# Shaping a nanobody against NusB

Acidic side chains, exposed backbone and nonpolar patches lie close together at this site, so a binder must cover the greasy surfaces while finding partners for the polar groups it takes out of water. The target is the transcription antitermination protein NusB from Actinomycetota.

Target sequence: MHRAGLIPAGGAAASVTSVPGFGTRREAREDALAVLYEAEIAGGSSQEALGRRAVPPSDYAVEIALGVDADRERLDGLLRSHLVGWRLERLAVVDRALARMAAWELAHRDDVPTGVVLSEAVALATQYCGGDSPRFLNGVLRAVADEVRGIT

Starting nanobody (VHH): QVQLVESGGGLVQPGGSLRLSCAASGFTFSDYLMYWVRQPPGKGLEWVSGISKKGDLRIYADSVEGRFTIIRDNDKKMVYLQMTSLKTEDTAVYYCAKGRLSRSEGGLSYEGQGTQVTVSS

All structures and binding effects here are computed rather than measured. Numbering runs sequentially along each chain and follows no antibody scheme. Each step makes one change to the running best, initially the starting nanobody.

## CDR1 and the start of CDR3

Problem: Binder Tyr35, at the end of the first binding loop (CDR1), rests against target Pro56. Is changing tyrosine 35 to phenylalanine predicted to be enhancing, neutral or detrimental for affinity?

Solution: Strongly detrimental, so Tyr35 stays. The variant has no reliably modelled pose. Only the hydroxyl is removed, which suggests that it matters, though the proline contact does not explain why.

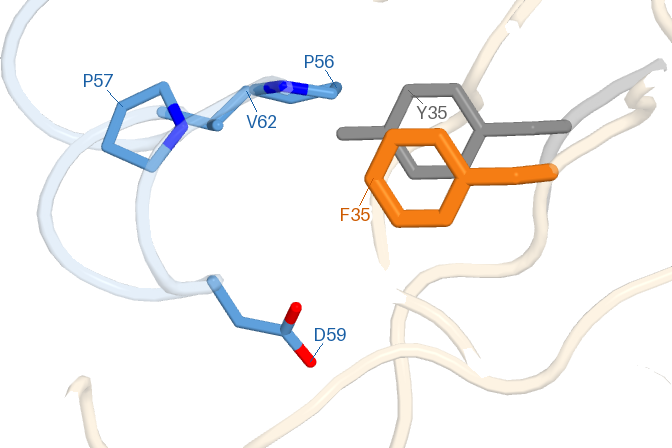
Tyrosine 35 to phenylalanine, with the old side chain gray, the new one orange, and target Pro56, Pro57, Asp59 and Val62 blue. These views use one predicted model apiece and draw its polar contacts as dashes; the text counts only contacts that most of the models share.

Problem: Binder Leu33 in CDR1 touches target Asp59, Val62 and Glu63, and its backbone hydrogen-bonds to Asp59. Gain, loss or no difference in predicted binding from leucine 33 to histidine?

Solution: A large loss, and Leu33 stays. The variant cannot be placed with confidence. A flat, polar ring may be a poor substitute for an aliphatic group against Val62.

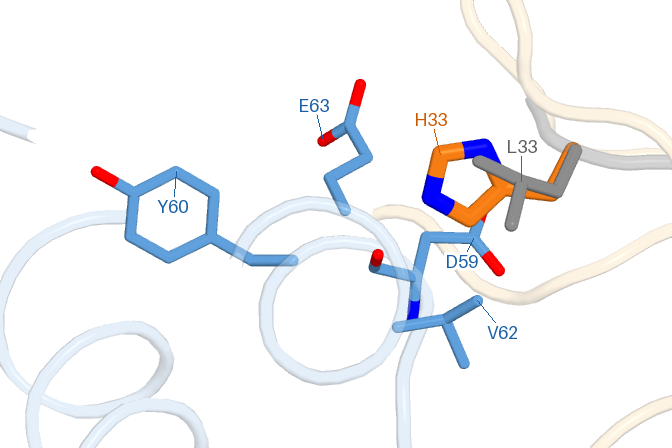
Leucine 33 to histidine, laid onto the earlier pose, with target Asp59, Tyr60, Val62 and Glu63.

Problem: Binder Asp31 in CDR1 has no lasting contact with NusB. Is aspartate 31 to glutamate expected to enhance or reduce affinity?

Solution: It is expected to do neither, and the running best stands. Glu31 also finds no steady partner, which probably makes its extra length unimportant. Elsewhere, binder Gly107 gains a backbone hydrogen bond with target Gly5, without evident benefit.

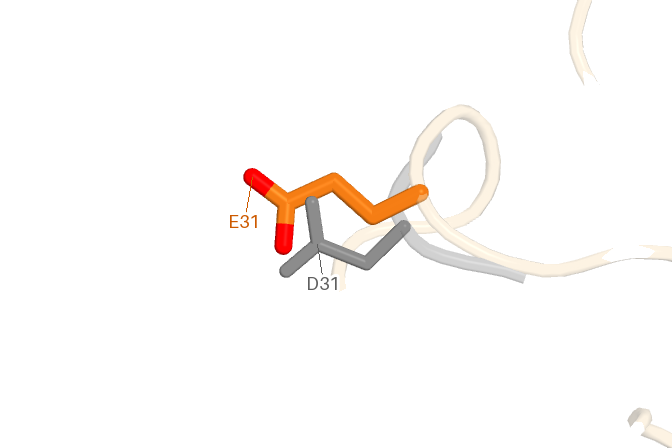
Aspartate 31 to glutamate, with no target residue near enough to draw.

Problem: Binder Leu101 in CDR3 only grazes target Thr24 and Ser58. How does the leucine 101 to phenylalanine variant compare with the running best in predicted affinity?

Solution: It falls short and is set aside. No dependable pose emerges, so it is only an inference that a rigid ring fits this margin poorly.

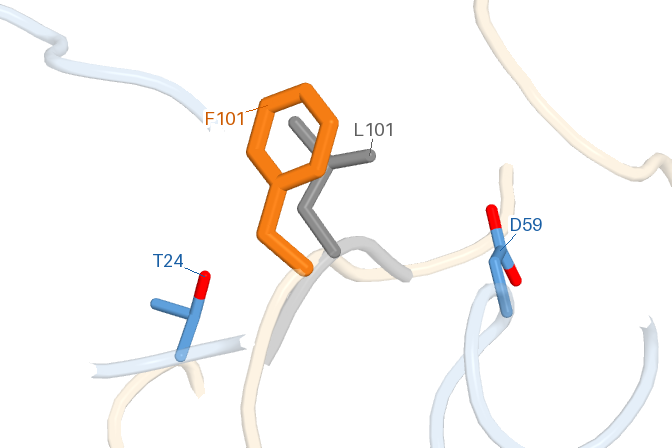
Leucine 101 to phenylalanine, with target Thr24 and Asp59.

Problem: Binder Tyr35 lays its ring against target Pro56. Does tyrosine 35 to methionine leave predicted binding intact?

Solution: No, it impairs it severely, and Tyr35 is retained. The pose is again uncertain. Since neither a bare ring nor a flexible nonpolar chain substitutes, the position may need ring and hydroxyl together.

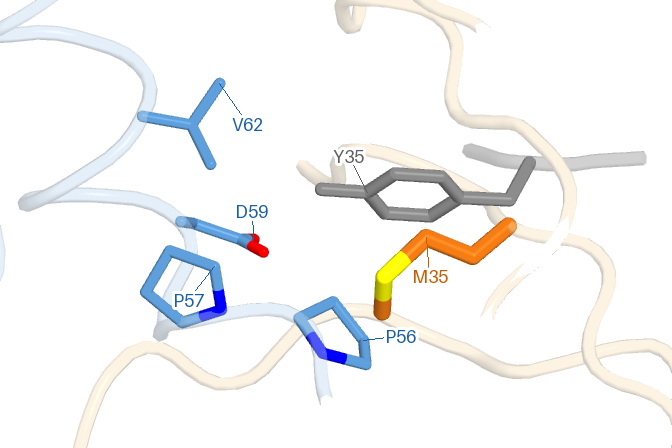
Tyrosine 35 to methionine, with target Pro56, Pro57, Asp59 and Val62.

## CDR3 and the acidic helix

Problem: Binder Arg103 leans on target Glu27 and forms salt bridges with target Glu30 and Asp31. What happens to predicted binding on changing arginine 103 to tryptophan?

Solution: It goes down sharply, and the change is dropped. No trustworthy pose is found. A bulky, largely nonpolar indole probably suits this cluster of carboxylates poorly.

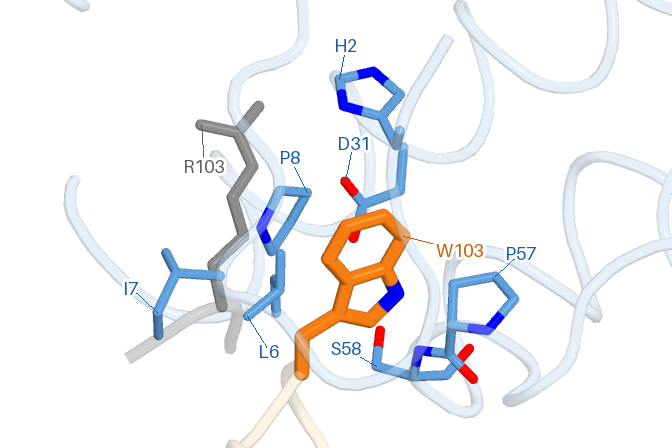
Arginine 103 to tryptophan, with target His2, Leu6, Ile7, Pro8, Asp31, Pro57 and Ser58.

Problem: This step starts from the same binder Arg103, paired with target Glu30 and Asp31. Classify the predicted effect of arginine 103 to asparagine on affinity: enhancing, neutral or detrimental?

Solution: Enhancing, and the variant becomes the running best. The pose shifts, and Asn103 touches target Glu27 while hydrogen-bonding to Glu27, Asp31 and the Ser58 backbone. A compact polar fit seems to count for more here than opposite charge.

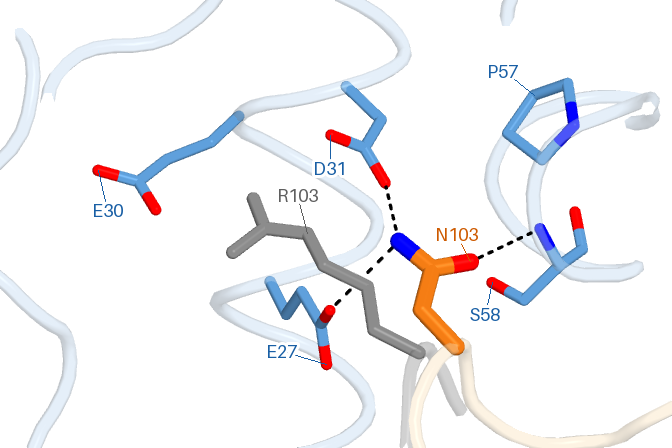
Arginine 103 to asparagine, with target Glu27, Glu30, Asp31, Pro57 and Ser58.

Problem: Binder Leu101 still just brushes target Thr24 and Ser58. Gain, loss or no difference in predicted binding from leucine 101 to lysine?

Solution: No real difference, so Leu101 stays. Lysine makes the same faint contacts. Its flexibility may let it fit where phenylalanine's ring does not.

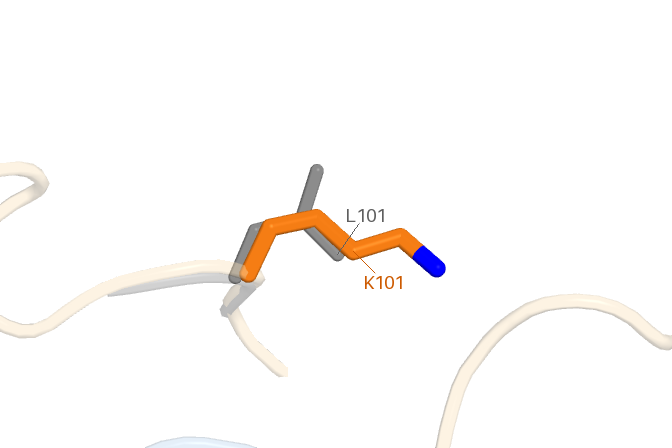
Leucine 101 to lysine, with no target residue close enough to show.

## CDR2 and the helix bearing Glu63 and Leu66

Problem: Binder Leu57 in CDR2 sits against target Leu66. Is leucine 57 to tryptophan expected to enhance or reduce affinity?

Solution: It is expected to reduce it greatly, so Leu57 remains. The variant has no convincing pose. Tryptophan is probably too large for a spot where two leucines meet.

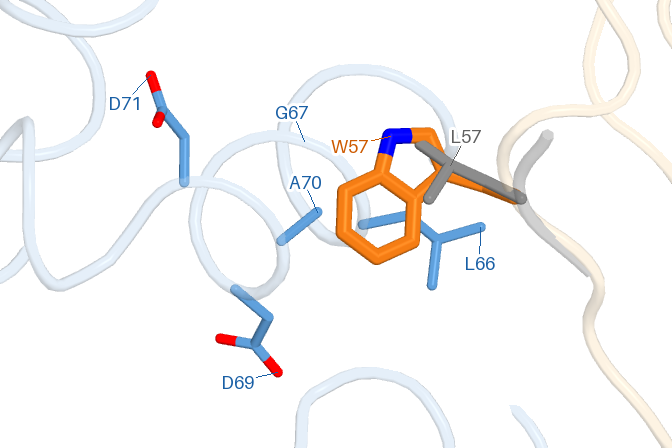
Leucine 57 to tryptophan, laid onto the earlier pose, with target Leu66, Gly67, Asp69, Ala70 and Asp71.

Problem: Binder Ser52 in CDR2 makes no consistent target contact. How does the serine 52 to valine variant compare with the running best in predicted affinity?

Solution: It outperforms the running best and replaces it. Val52 lightly touches target Leu66, and binder Ile59 now meets target Val62. A small nonpolar group may round out this hydrophobic patch, although such modest contacts explain the gain only partly.

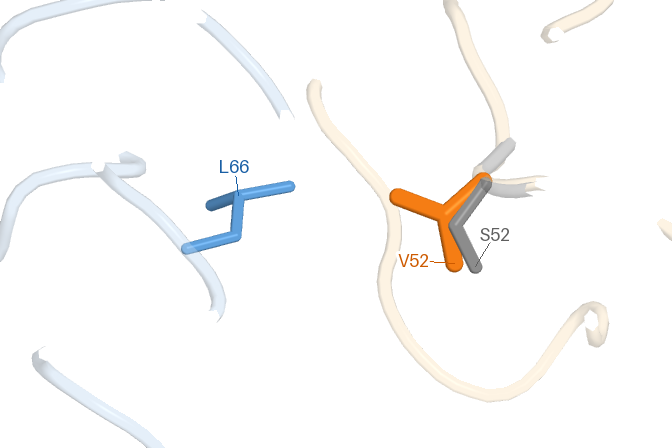
Serine 52 to valine, with target Leu66.

Problem: Binder Lys53 in CDR2 forms a salt bridge with target Glu63. Does lysine 53 to tyrosine leave predicted binding intact?

Solution: No, it impairs it, and Lys53 is kept. Tyr53 rests on Glu63 without pairing charges. Binder Leu33 loses its contact with that glutamate, while the backbone of binder Tyr60 gains a hydrogen bond to target Gln47. The new contacts apparently do not repay the lost salt bridge.

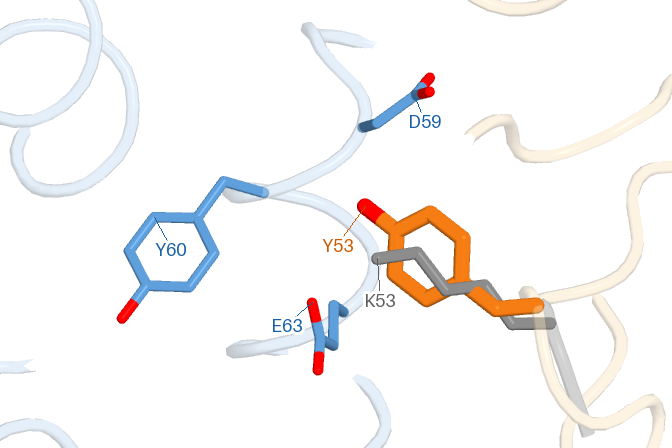
Lysine 53 to tyrosine, with target Asp59, Tyr60 and Glu63.

## Around the target's proline loop and N-terminal segment

Problem: Binder Arg100 in CDR3 hydrogen-bonds to the backbone of target Pro56 and, through its own backbone, to target Asp59. What happens to predicted binding on changing arginine 100 to tyrosine?

Solution: It goes up, and Tyr100 is carried forward. In a shifted pose, tyrosine keeps those bonds, adds others to the backbone of target Pro57 and Ser58, and lies against both residues and Ala9. Binder Val37 and Leu45 reach target Ile7, and binder Leu101 meets Asp59. Meanwhile, binder Ile59 leaves target Val62 and binder Asn103 leaves target Glu27. A ring that both packs and hydrogen-bonds plausibly suits this loop, though the repositioning may contribute.

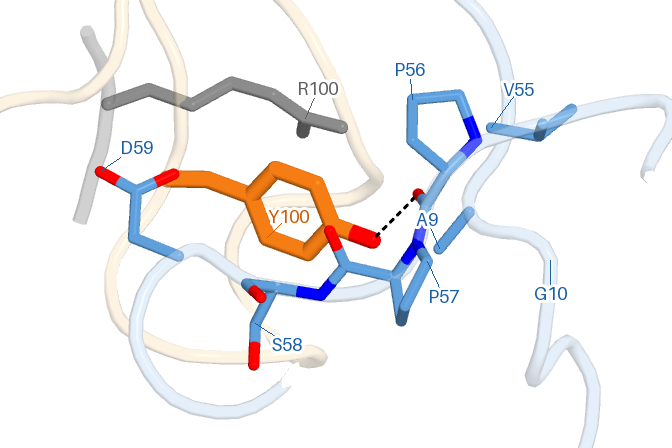
Arginine 100 to tyrosine, with target Ala9, Gly10 and Val55 through Asp59.

Problem: Binder Gly106 in CDR3 shares a backbone hydrogen bond with target Ala9. Is glycine 106 to tryptophan predicted to be enhancing, neutral or detrimental for affinity?

Solution: Strongly detrimental, so Gly106 stays. Trp106 gives up the Ala9 bond and contacts target Arg3 and Ser58 as the pose moves. Binder Leu33, Trp47 and Glu65 lose hydrogen bonds to target Asp59, Ala54 and Gln47, respectively. The indole seems to push the binder out of register, despite new contacts from binder Tyr35, Ile59 and Asp62.

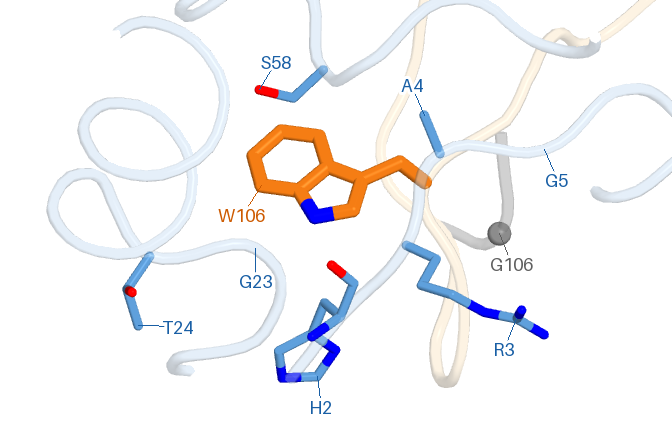
Glycine 106 to tryptophan, with the old binder laid onto the new pose, beside target His2 through Gly5, Gly23, Thr24 and Ser58.

Problem: Binder Tyr32 in CDR1 makes only glancing contact with target Asp59. Gain, loss or no difference in predicted binding from tyrosine 32 to glutamate?

Solution: A large loss, and Tyr32 is retained. Glu32 puts a negative charge beside Asp59, and the pose shifts. Binder Leu33 and Tyr100 each lose a backbone hydrogen bond to that aspartate, although binder Tyr35 gains a bond to it. Charge repulsion is the likely cause.

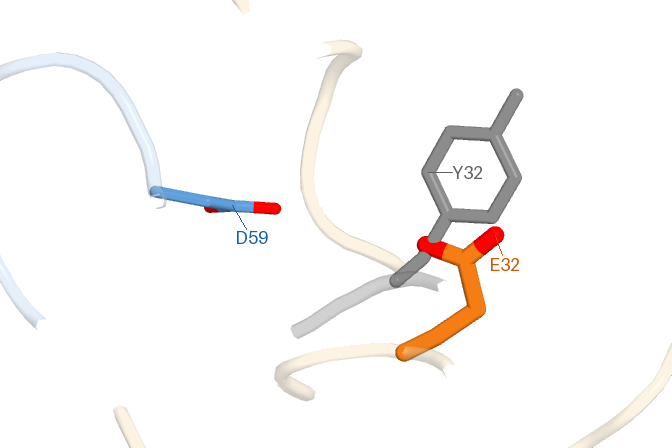
Tyrosine 32 to glutamate, with target Asp59.

Problem: Binder Gly106 still pairs with the backbone of target Ala9. Is glycine 106 to leucine expected to enhance or reduce affinity?

Solution: It is expected to reduce it greatly, and the change is dropped. Leu106 trades the Ala9 bond for contact with target Pro20 and Phe22. Binder Trp47 and Ile59 gain some packing, but binder Tyr100 and Asn103 lose hydrogen bonds to target Pro57 and Asp31, respectively. As with tryptophan, added bulk probably prevents the close backbone approach that glycine allows.

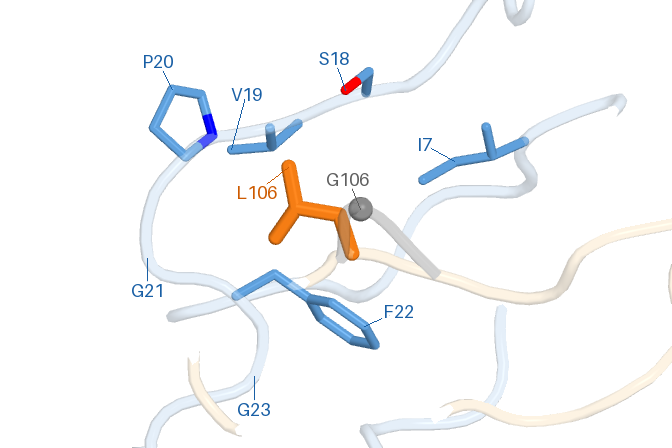
Glycine 106 to leucine, with target Ile7 and Ser18 through Gly23.

## The whole interface

The best design overall combines arginine 103 to asparagine, serine 52 to valine and arginine 100 to tyrosine. Its predicted binding is far better than that of the start, and its interface is modelled with confidence.

Final sequence: QVQLVESGGGLVQPGGSLRLSCAASGFTFSDYLMYWVRQPPGKGLEWVSGIVKKGDLRIYADSVEGRFTIIRDNDKKMVYLQMTSLKTEDTAVYYCAKGYLSNSEGGLSYEGQGTQVTVSS

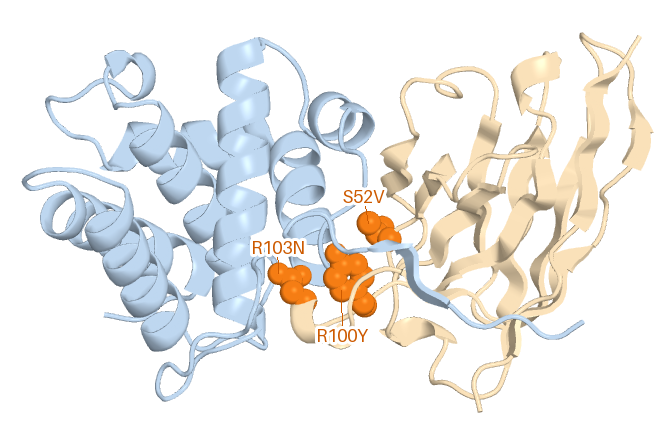
The final complex, with the target pale blue, the binder pale orange and the side chains that differ from the start as orange spheres.

The predictions favor a binder centered on the target stretch from Pro56 to Asp59. Tyrosines suit binder positions 35 and 100, and leucine suits position 33, whose backbone joins that of Tyr100 in holding Asp59. Near target Leu66, they favor modest aliphatic side chains, namely binder Val52 and Leu57. Binder Trp47 and Ile59 add packing, and binder Leu108, Tyr110 and Glu111 pair with the target's N-terminal backbone, though no step tests these residues.

The acidic patches call for different partners: lysine at binder position 53 for target Glu63, but a short, neutral amide at 103 for target Asp31. Position 106 fares best as glycine. The predictions disfavor negative charge at binder position 32, histidine at 33, and the bulky aromatic rings tried at 53, 57, 101, 103 and 106.